# Fitting an antibody Fv to an acidic patch on an acyl carrier protein

How do you bind a surface crowded with carboxylates? They are costly to strip of water, and at this site they sit beside a loop that offers little more than backbone and small side chains. The target is an acyl carrier protein from Actinomycetes, and the binder is an antibody Fv.

Target sequence: MSSPPAEERVDRILAIARRILAEPGITADDELTEHGGTSLSIVRIVAETSRTLHLDINPRDLDGTVTVRNLARVATAAA

Starting Fv: VH: QVQLQESGPGLVAPSQSLSITCTVSGFSLTRYKVNWVRQPPGKGLEWLGMIASTGKTNYNSALKSRLSISKDNSKSQVFLKMNSLHTDDTARYYCARAVRAAGDYWGQGTTVTVSS VL: DIVLTQSPASLSASVGETVTITCRASGNIKGLVAWYQQKQGKSPQLLVYYASRLADGVPSRFSGSGSGTQYSLKINSLQPDDFGSYYCQHIGEISTFGGGTKLEIK

This is the structural model for those sequences.
């Protein structure tokens, strides 16, 4: 299975975000801009999630706080 | 210019409830989590709990049944409530902003005395 | 919850000495450790986070190290302003503090 099941997505995307931001202490409920997250960093997280987890995230589907939990919530399995 | 300021009742009777307000400025509660920490007189720091930017809370397991943390993002206020007070709840109560998972700015703290 | 055991509970040292304070965790905390200084009557101040990263404005004579269950704070060339209490903290989703170390002038 190349796309993780929904219950694993938070943890898998969190691992990507921690690595890309170099912030091992962030949690799924932290707003990513407080941890160095920029538009470019968010794009990198989305791209790596697509490349390694085969999950599509459209950033326009996020309303409000940018967190790993919200990224996982709006993620859909790629075809 | 980041500031946190705790405001609490000072003196509270045993068995009553404690309510403390943390008013913050210089940052948004939608972007940062806030920790609550207390320190009994002459003793060490004890973590009470936190509220994340999303509103998710975590609590010290020993105190969880008596604690409630909430916030109002638009008023820049975080609230701590503790029920069923005992005299050993006497402490200085702090709120602290968490950045990189650690408390980088702290309020001055407010002293709460639980006494008959 | 993780239990942090700090040692020593108190320590006397002279200005100019080097001291080390240790923090042992009851389980692997993966470098999620912060260190704080607290002077009498004041709020804690962050020194180190993620085990070894200095907080902004903290002098380089402070350093943190460790991994797994064992962590240390080292203070080189103690200054008069360094005397006070020191705490380690597990900065996980459920957090705990160590019992503290009081550093006194000899």
């Amino acid at each position: 299975m190349s796309s993780p099941p929904a219950e694993e997505r938070v943890d898998r995307i969190l691992a990507i975000a921690r690595r890309i931001l170099a912030e091992p202490g962030i949690t799924a409920d932290d707003e990513l801009t407080e941890h160095g997250g920029t538009s470019l960093s968010i794009v990198r997280i989305v791209a790596e999630t697509s490349r390694t987890l085969h999950l599509d995230i459209n950033p326009r589907d996020l309303d409000g706080t940018v967190t790993v939990r919200n990224l996982a919530r709006v993620a859909t399995a790629a075809a | 210019q980041v500031q946190l300021q705790e405001s609490g009742p000072g003196l509270v009777a045993p068995s009553q409830s404690l309510s403390i307000t943390c008013t913050v400025s210089g940052f948004s509660l939608t972007r940062y989590k806030v920790n609550w920490v207390r320190q009994p007189p002459g003793k060490g720091l004890e973590w009470l709990g936190m509220i994340a930017s999303t509103g998710k809370t975590n609590y010290n397991s020993a105190l969880k049944s008596r604690l409630s943390i909430s916030k109002d993002n638009s008023k820049s206020q975080v609230f701590l409530k503790m029920n069923s007070l005992h005299t050993d709840d006497t402490a200085r109560y702090y709120c602290a902003r968490a950045v990189r998972a650690a408390g980088d700015y702290w309020g001055q703290g407010t002293t709460v005395t639980v006494s008959s | 919850d993780i239990v942090l055991t700090q040692s020593p509970a108190s320590l006397s040292a002279s200005v100019g000495e080097t001291v080390t304070i240790t923090c042992r965790a009851s389980g692997n905390i993966k470098g999620l450790v912060a260190w704080y200084q607290q002077k009498q009557g004041k709020s804690p101040q962050l020194l180190v986070y993620y085990a070894s990263r200095l907080a902004d404005g903290v002098p380089s004579r402070f350093s943190g190290s460790g991994s797994g269950t064992q962590y240390s704070l080292k203070i080189n060339s103690l200054q008069p302003d360094d005397f006070g209490s020191y705490y380690c903290q597990h900065i996980g989703e459920i957090s705990t503090f160590g019992g503290g170390t009081k550093l006194e002038i000899k």

Numbering is sequential along each chain. Antibody residues are marked heavy-chain or light-chain, and unmarked residues are the target's. Nothing here is measured: all structures and effects come from a structure prediction model. Each variant is compared with the working design, the best one so far.

## 1. Heavy-chain R31K/A52Y

This pair is predicted to strengthen binding and becomes the working design. In CDR-H1, heavy-chain R31 only rests against E31, whereas lysine adds a salt bridge to it and a hydrogen bond to T33. In CDR-H2, tyrosine packs against D29, which alanine hardly reaches.

Nearby, heavy-chain S53 and T54 lose their hydrogen bonds to D29, while heavy-chain K56 gains a salt bridge to it despite approaching the positive R69. Either mutation could account for the gain.

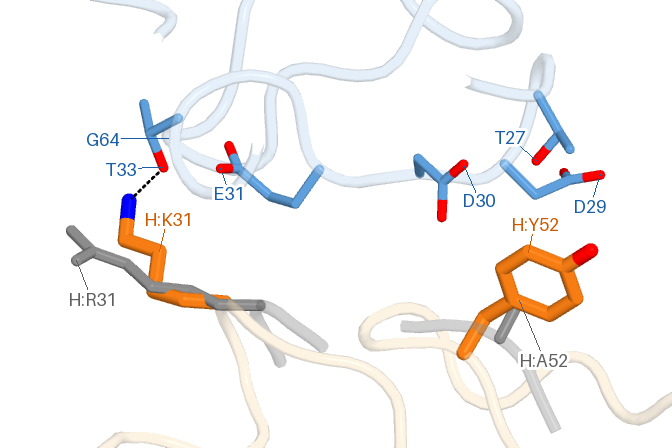
Heavy-chain R31K/A52Y near D29, E31 and T33, with old side chains gray, new ones orange and target residues blue. Here and below, any dashes link polar atoms that lie close in one sampled model; a bond that most other predictions lack is treated as absent in the text.

## 2. Heavy-chain Y52H/R100L, light-chain R53K

Predicted binding weakens sharply, and the model cannot place the Fv reliably. In the working design, heavy-chain Y52 lies against D29, heavy-chain R100 (CDR-H3) forms a salt bridge with E23, and light-chain R53 (CDR-L2) hydrogen-bonds to the A22 backbone. Leucine cannot replace that ion pair, making it a plausible but unproven culprit.

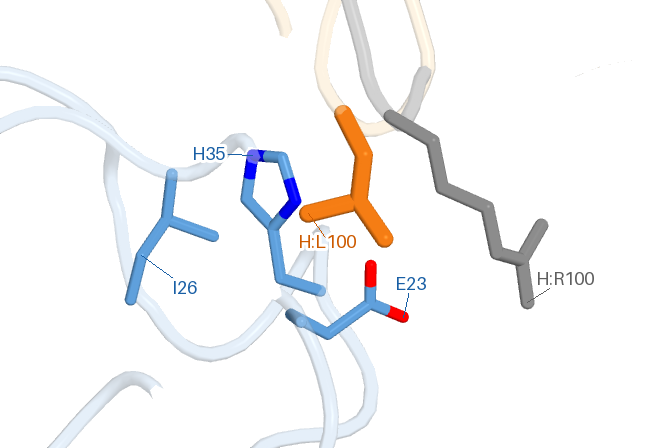
Heavy-chain R100L near E23 and H35, with the variant overlaid on the earlier pose.

## 3. Heavy-chain Y32A, light-chain E93K

These mutations are predicted to weaken binding. Heavy-chain Y32 packs against E34 and light-chain E93 (CDR-L3) against T27, but their replacements only graze those partners. The charge reversal yields no new salt bridge to offset the lost packing.

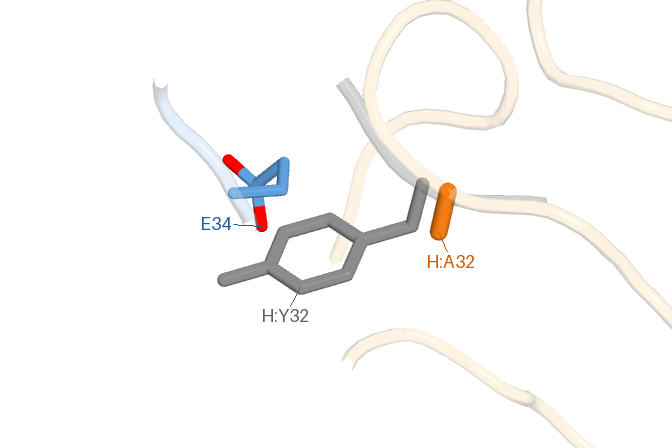
Heavy-chain Y32A beside E34.

## 4. Light-chain L32V

Valine is predicted to strengthen binding and is carried forward. Leucine at this CDR-L1 position only brushes P24 and G25, while valine packs against both. Heavy-chain Y52 also gains a hydrogen bond to T27. The shorter side chain probably lets the target loop settle closer.

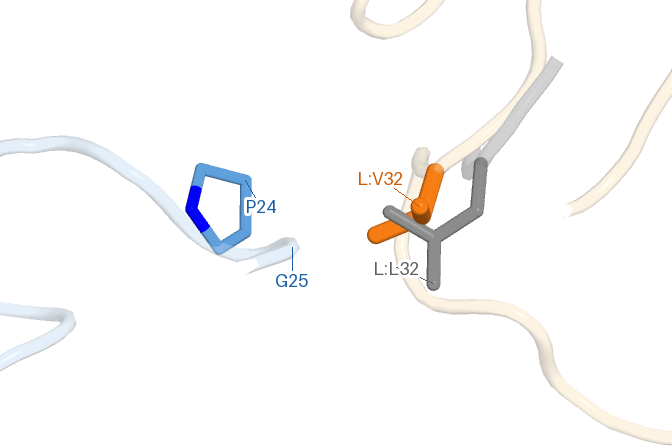
Light-chain L32V beside P24 and G25.

## 5. Heavy-chain K31Q/Y32G, light-chain R53P

The model predicts much weaker binding. Heavy-chain Q31 gives up lysine's bonds to E31 and T33, heavy-chain G32 has no side chain to lay against E34, and light-chain P53 cannot donate a hydrogen bond to A22. A new hydrogen bond from heavy-chain S53 to E34 evidently falls short of compensating.

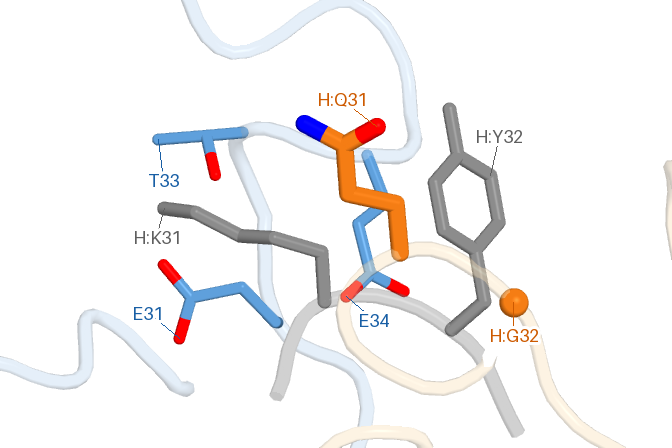
Heavy-chain K31Q/Y32G near E31, T33 and E34.

## 6. Heavy-chain S53D/K56D

Binding is predicted to weaken greatly, with no dependable pose to inspect. In the working design, heavy-chain S53 sits at the edge of E31 and heavy-chain K56 pairs with D29. Aspartates here remove a salt bridge and probably repel the target's own acids.

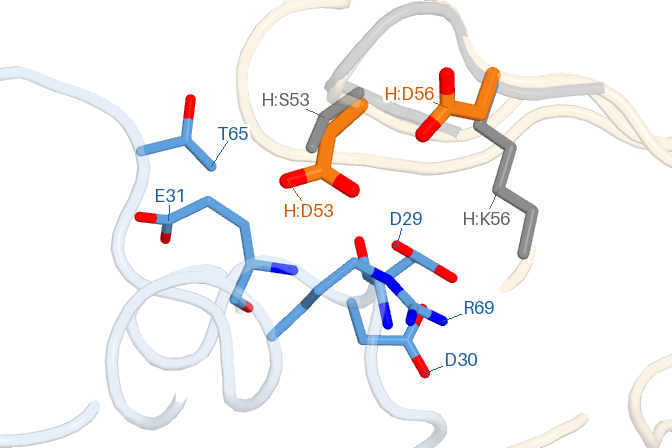
Heavy-chain S53D/K56D near D29, E31 and R69, with the variant overlaid on the earlier pose.

## 7. Heavy-chain Y32P/T54S/D104R

This combination is predicted to strengthen binding, so it becomes the working design. Heavy-chain P32 keeps the packing against E34, while neither heavy-chain S54 nor R104 (CDR-H3) makes steady contact with the target.

The new interactions appear elsewhere. Heavy-chain R97 forms a salt bridge with E34, and light-chain Y50 trades a hydrogen bond to the G25 backbone for one to H35. Proline may make room for heavy-chain R97, or removing heavy-chain D104 may free it from an internal ion pair. The variant cannot separate these explanations.

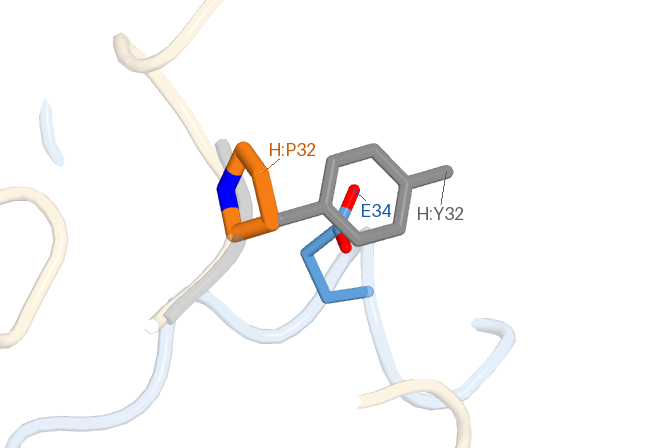
Heavy-chain Y32P beside E34.

## 8. Heavy-chain K31N

On its own, this mutation is predicted to weaken binding severely. Lysine packs against E31 and E34 and pairs with E31, whereas the short, neutral asparagine merely skims E34. Heavy-chain P32 and R97 also lose E34, and heavy-chain K33 stops packing against D30. The lysine seems to hold its neighbors in position.

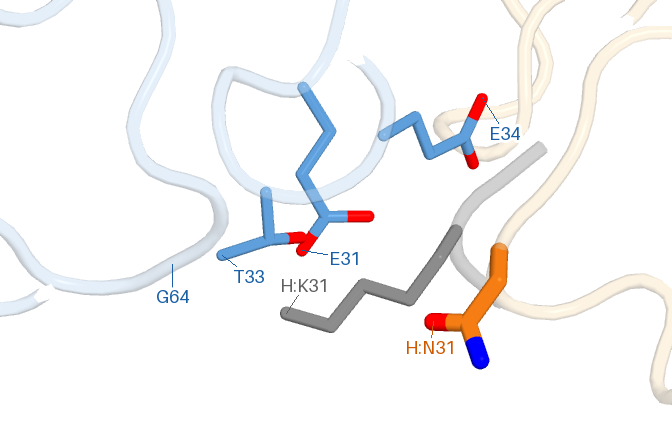
Heavy-chain K31N near E31, T33 and E34.

## 9. Heavy-chain P32R/R100Q, light-chain G92S

A large loss of binding is predicted, and the pose becomes too uncertain to read. Glutamine cannot reproduce the salt bridge from heavy-chain R100 to E23 and may lose its packing against H35. Arginine could crowd the spot where heavy-chain P32 meets E34, and serine adds bulk where light-chain G92 grazes T27. Any of these could contribute.

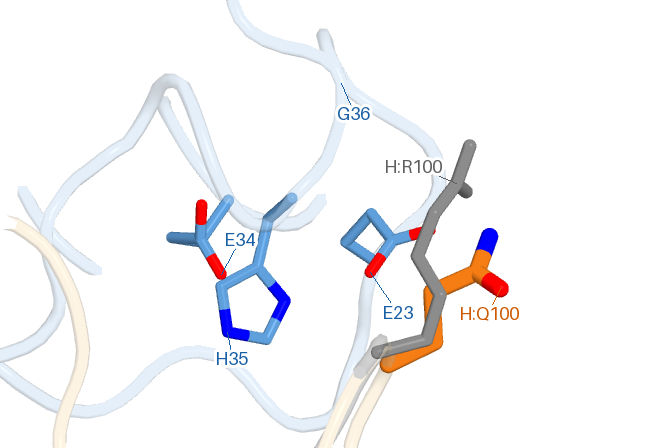
Heavy-chain R100Q near E23 and H35, with the variant overlaid on the earlier pose.

## 10. Heavy-chain P32Y/Y52A

Restoring these starting residues is predicted to weaken binding substantially. Heavy-chain Y32 packs against E34 and hydrogen-bonds to it, but the salt bridge from heavy-chain R97 disappears. Heavy-chain A52 loses tyrosine's hydrogen bond to T27 and its packing across D29 and D30. Heavy-chain K33 and light-chain E93 lose packing too, so the new hydrogen bond comes with a looser interface.

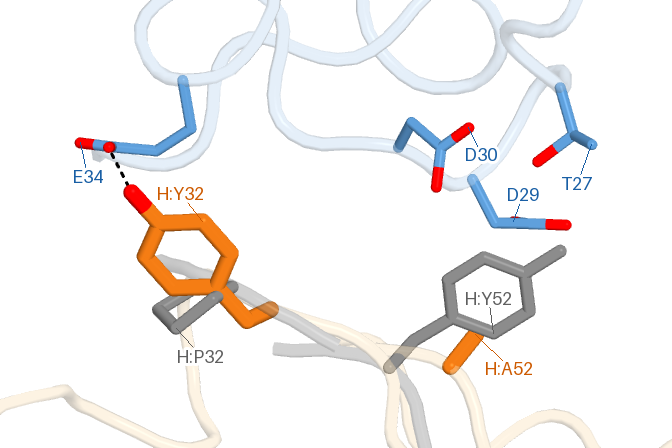
Heavy-chain P32Y/Y52A near T27, D29, D30 and E34.

## 11. Light-chain Y50F

Removing this hydroxyl is predicted to weaken binding dramatically. The CDR-L2 tyrosine hydrogen-bonds to E23 and H35 and lies against E23, P24 and G25. Phenylalanine keeps only the packing against E23, which suggests that the hydroxyl also positions the ring on the loop.

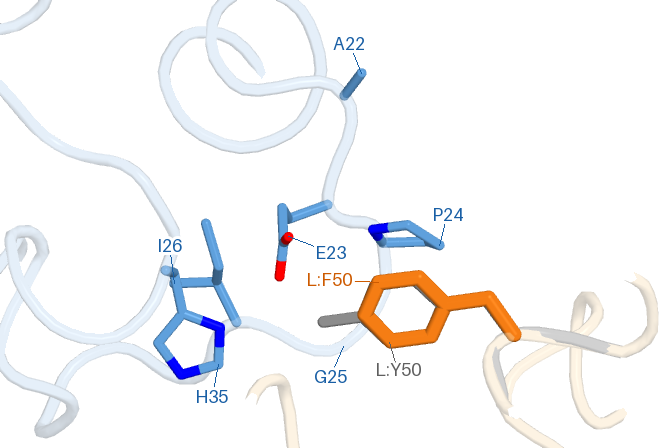
Light-chain Y50F near E23, P24, G25 and H35.

## 12. Heavy-chain Y52F/R100L, light-chain R53K

Predicted binding is far weaker. Heavy-chain F52 still covers D29 and D30 but cannot hydrogen-bond to T27. Heavy-chain L100 loses the E23 salt bridge and the H35 contact, and light-chain K53 lets go of A22.

Heavy-chain K31 also loses its salt bridge, and light-chain Y50 its bond to H35. New contacts with T33 and G25 apparently do not cover these losses.

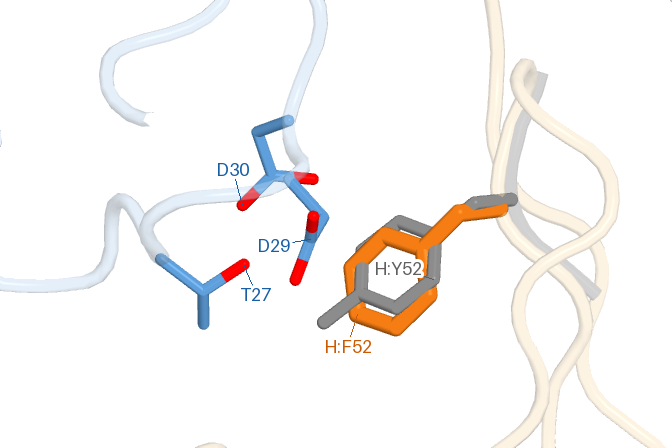
Heavy-chain Y52F near T27, D29 and D30.

## 13. Heavy-chain K31D

Aspartate is predicted to weaken binding considerably. The E31 salt bridge goes, only a glancing contact with E34 remains, and heavy-chain P32, K33 and R97 lose the same contacts as in variant 8. Since neutral asparagine does similar damage, losing lysine's reach and charge may matter more than added repulsion.

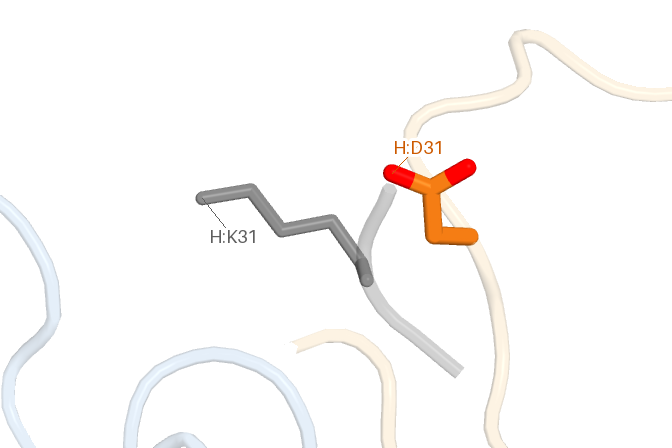
Heavy-chain K31D, with the earlier binder overlaid on the new pose and no target residue close enough to draw.

## 14. Light-chain V32M/G92N

The pair is predicted to weaken binding by a wide margin. Methionine keeps valine's contact with P24 but loses G25, and asparagine loses glycine's faint contact with T27. Heavy-chain Y52 comes away from T27 and D30, and heavy-chain P32 from E34. As with leucine, a longer residue at light-chain 32 may hold the loop off, although the asparagine could share the blame.

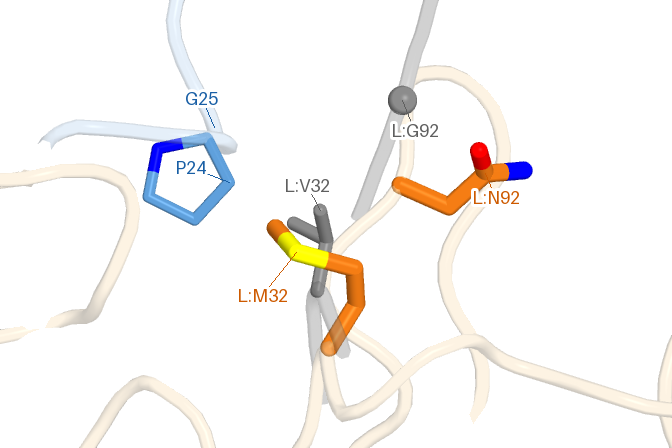
Light-chain V32M/G92N, with P24 and G25 drawn.

## 15. Heavy-chain A98R

The prediction is for much weaker binding. Like alanine, arginine at this CDR-H3 position scarcely reaches E34, and it forms no salt bridge. Light-chain Y50 switches its hydrogen bond from H35 back to the G25 backbone. These small changes do not explain so large a drop.

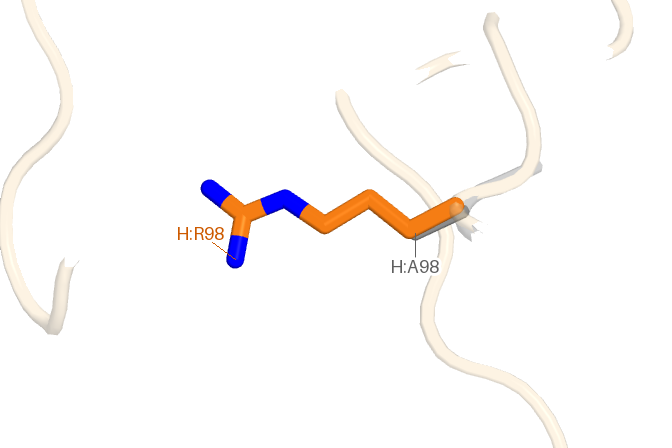
Heavy-chain A98R, with no target residue close enough to draw.

## 16. Heavy-chain Y52F/S53D

Together these are predicted to weaken binding heavily. Phenylalanine retains the packing on D29 and D30 without the T27 hydrogen bond, while aspartate puts a negative charge near E31 in place of a neutral serine. Heavy-chain P32 loses E34, and light-chain Y50 loses H35. Both the missing hydroxyl and repulsion are plausible causes.

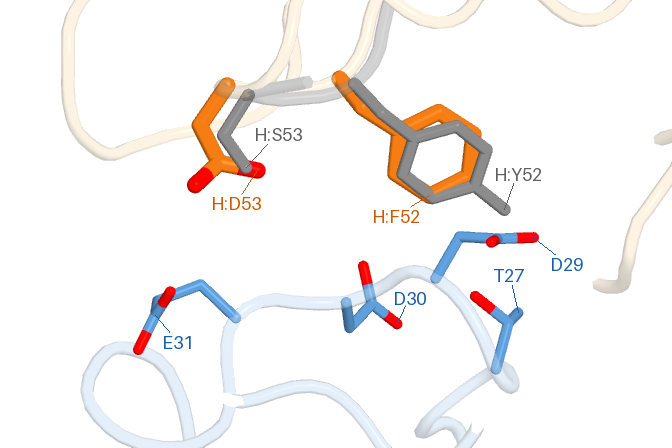
Heavy-chain Y52F/S53D near T27, D29, D30 and E31.

## The final design

The best design is variant 7, which carries heavy-chain R31K/Y32P/A52Y/T54S/D104R and light-chain L32V. It is predicted to bind far more strongly than the starting Fv, with moderate confidence in the modelled interface.

Final Fv: VH: QVQLQESGPGLVAPSQSLSITCTVSGFSLTKPKVNWVRQPPGKGLEWLGMIYSSGKTNYNSALKSRLSISKDNSKSQVFLKMNSLHTDDTARYYCARAVRAAGRYWGQGTTVTVSS VL: DIVLTQSPASLSASVGETVTITCRASGNIKGVVAWYQQKQGKSPQLLVYYASRLADGVPSRFSGSGSGTQYSLKINSLQPDDFGSYYCQHIGEISTFGGGTKLEIK

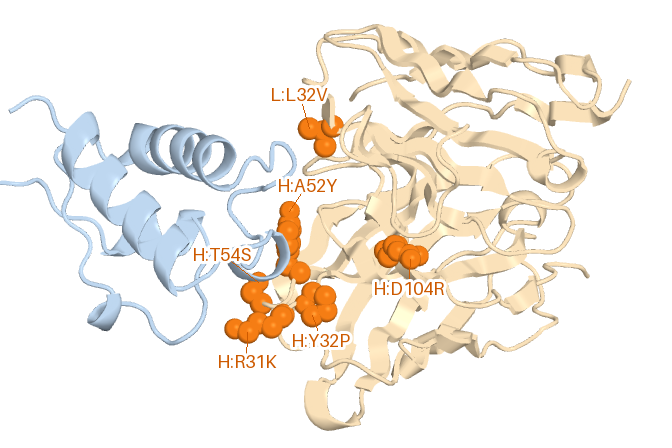
The final complex, with the target pale blue, the binder pale orange and side chains that differ from the start as orange spheres.

## What this target wants

The predictions favor long, positive side chains that each reach a carboxylate: heavy-chain K31 to E31, K33 to D30, K56 to D29, R97 to E34 and R100 to E23. Of these, only heavy-chain K31 is tested by single mutations.

They also favor tyrosines that both pack and hydrogen-bond, most clearly light-chain Y50 at E23 and H35, and probably heavy-chain Y52 at T27, D29 and D30. Compact light-chain V32 suits P24 and G25, heavy-chain P32 fits against E34 in this background, and light-chain R53 supplies a donor for the A22 backbone.

The modelled outcomes argue against short neutral or acidic residues at heavy-chain 31, aspartates in CDR-H2, removing the tyrosine hydroxyls and lengthening light-chain 32. They also argue against adding positive charge where it finds no partner, as at heavy-chain 98.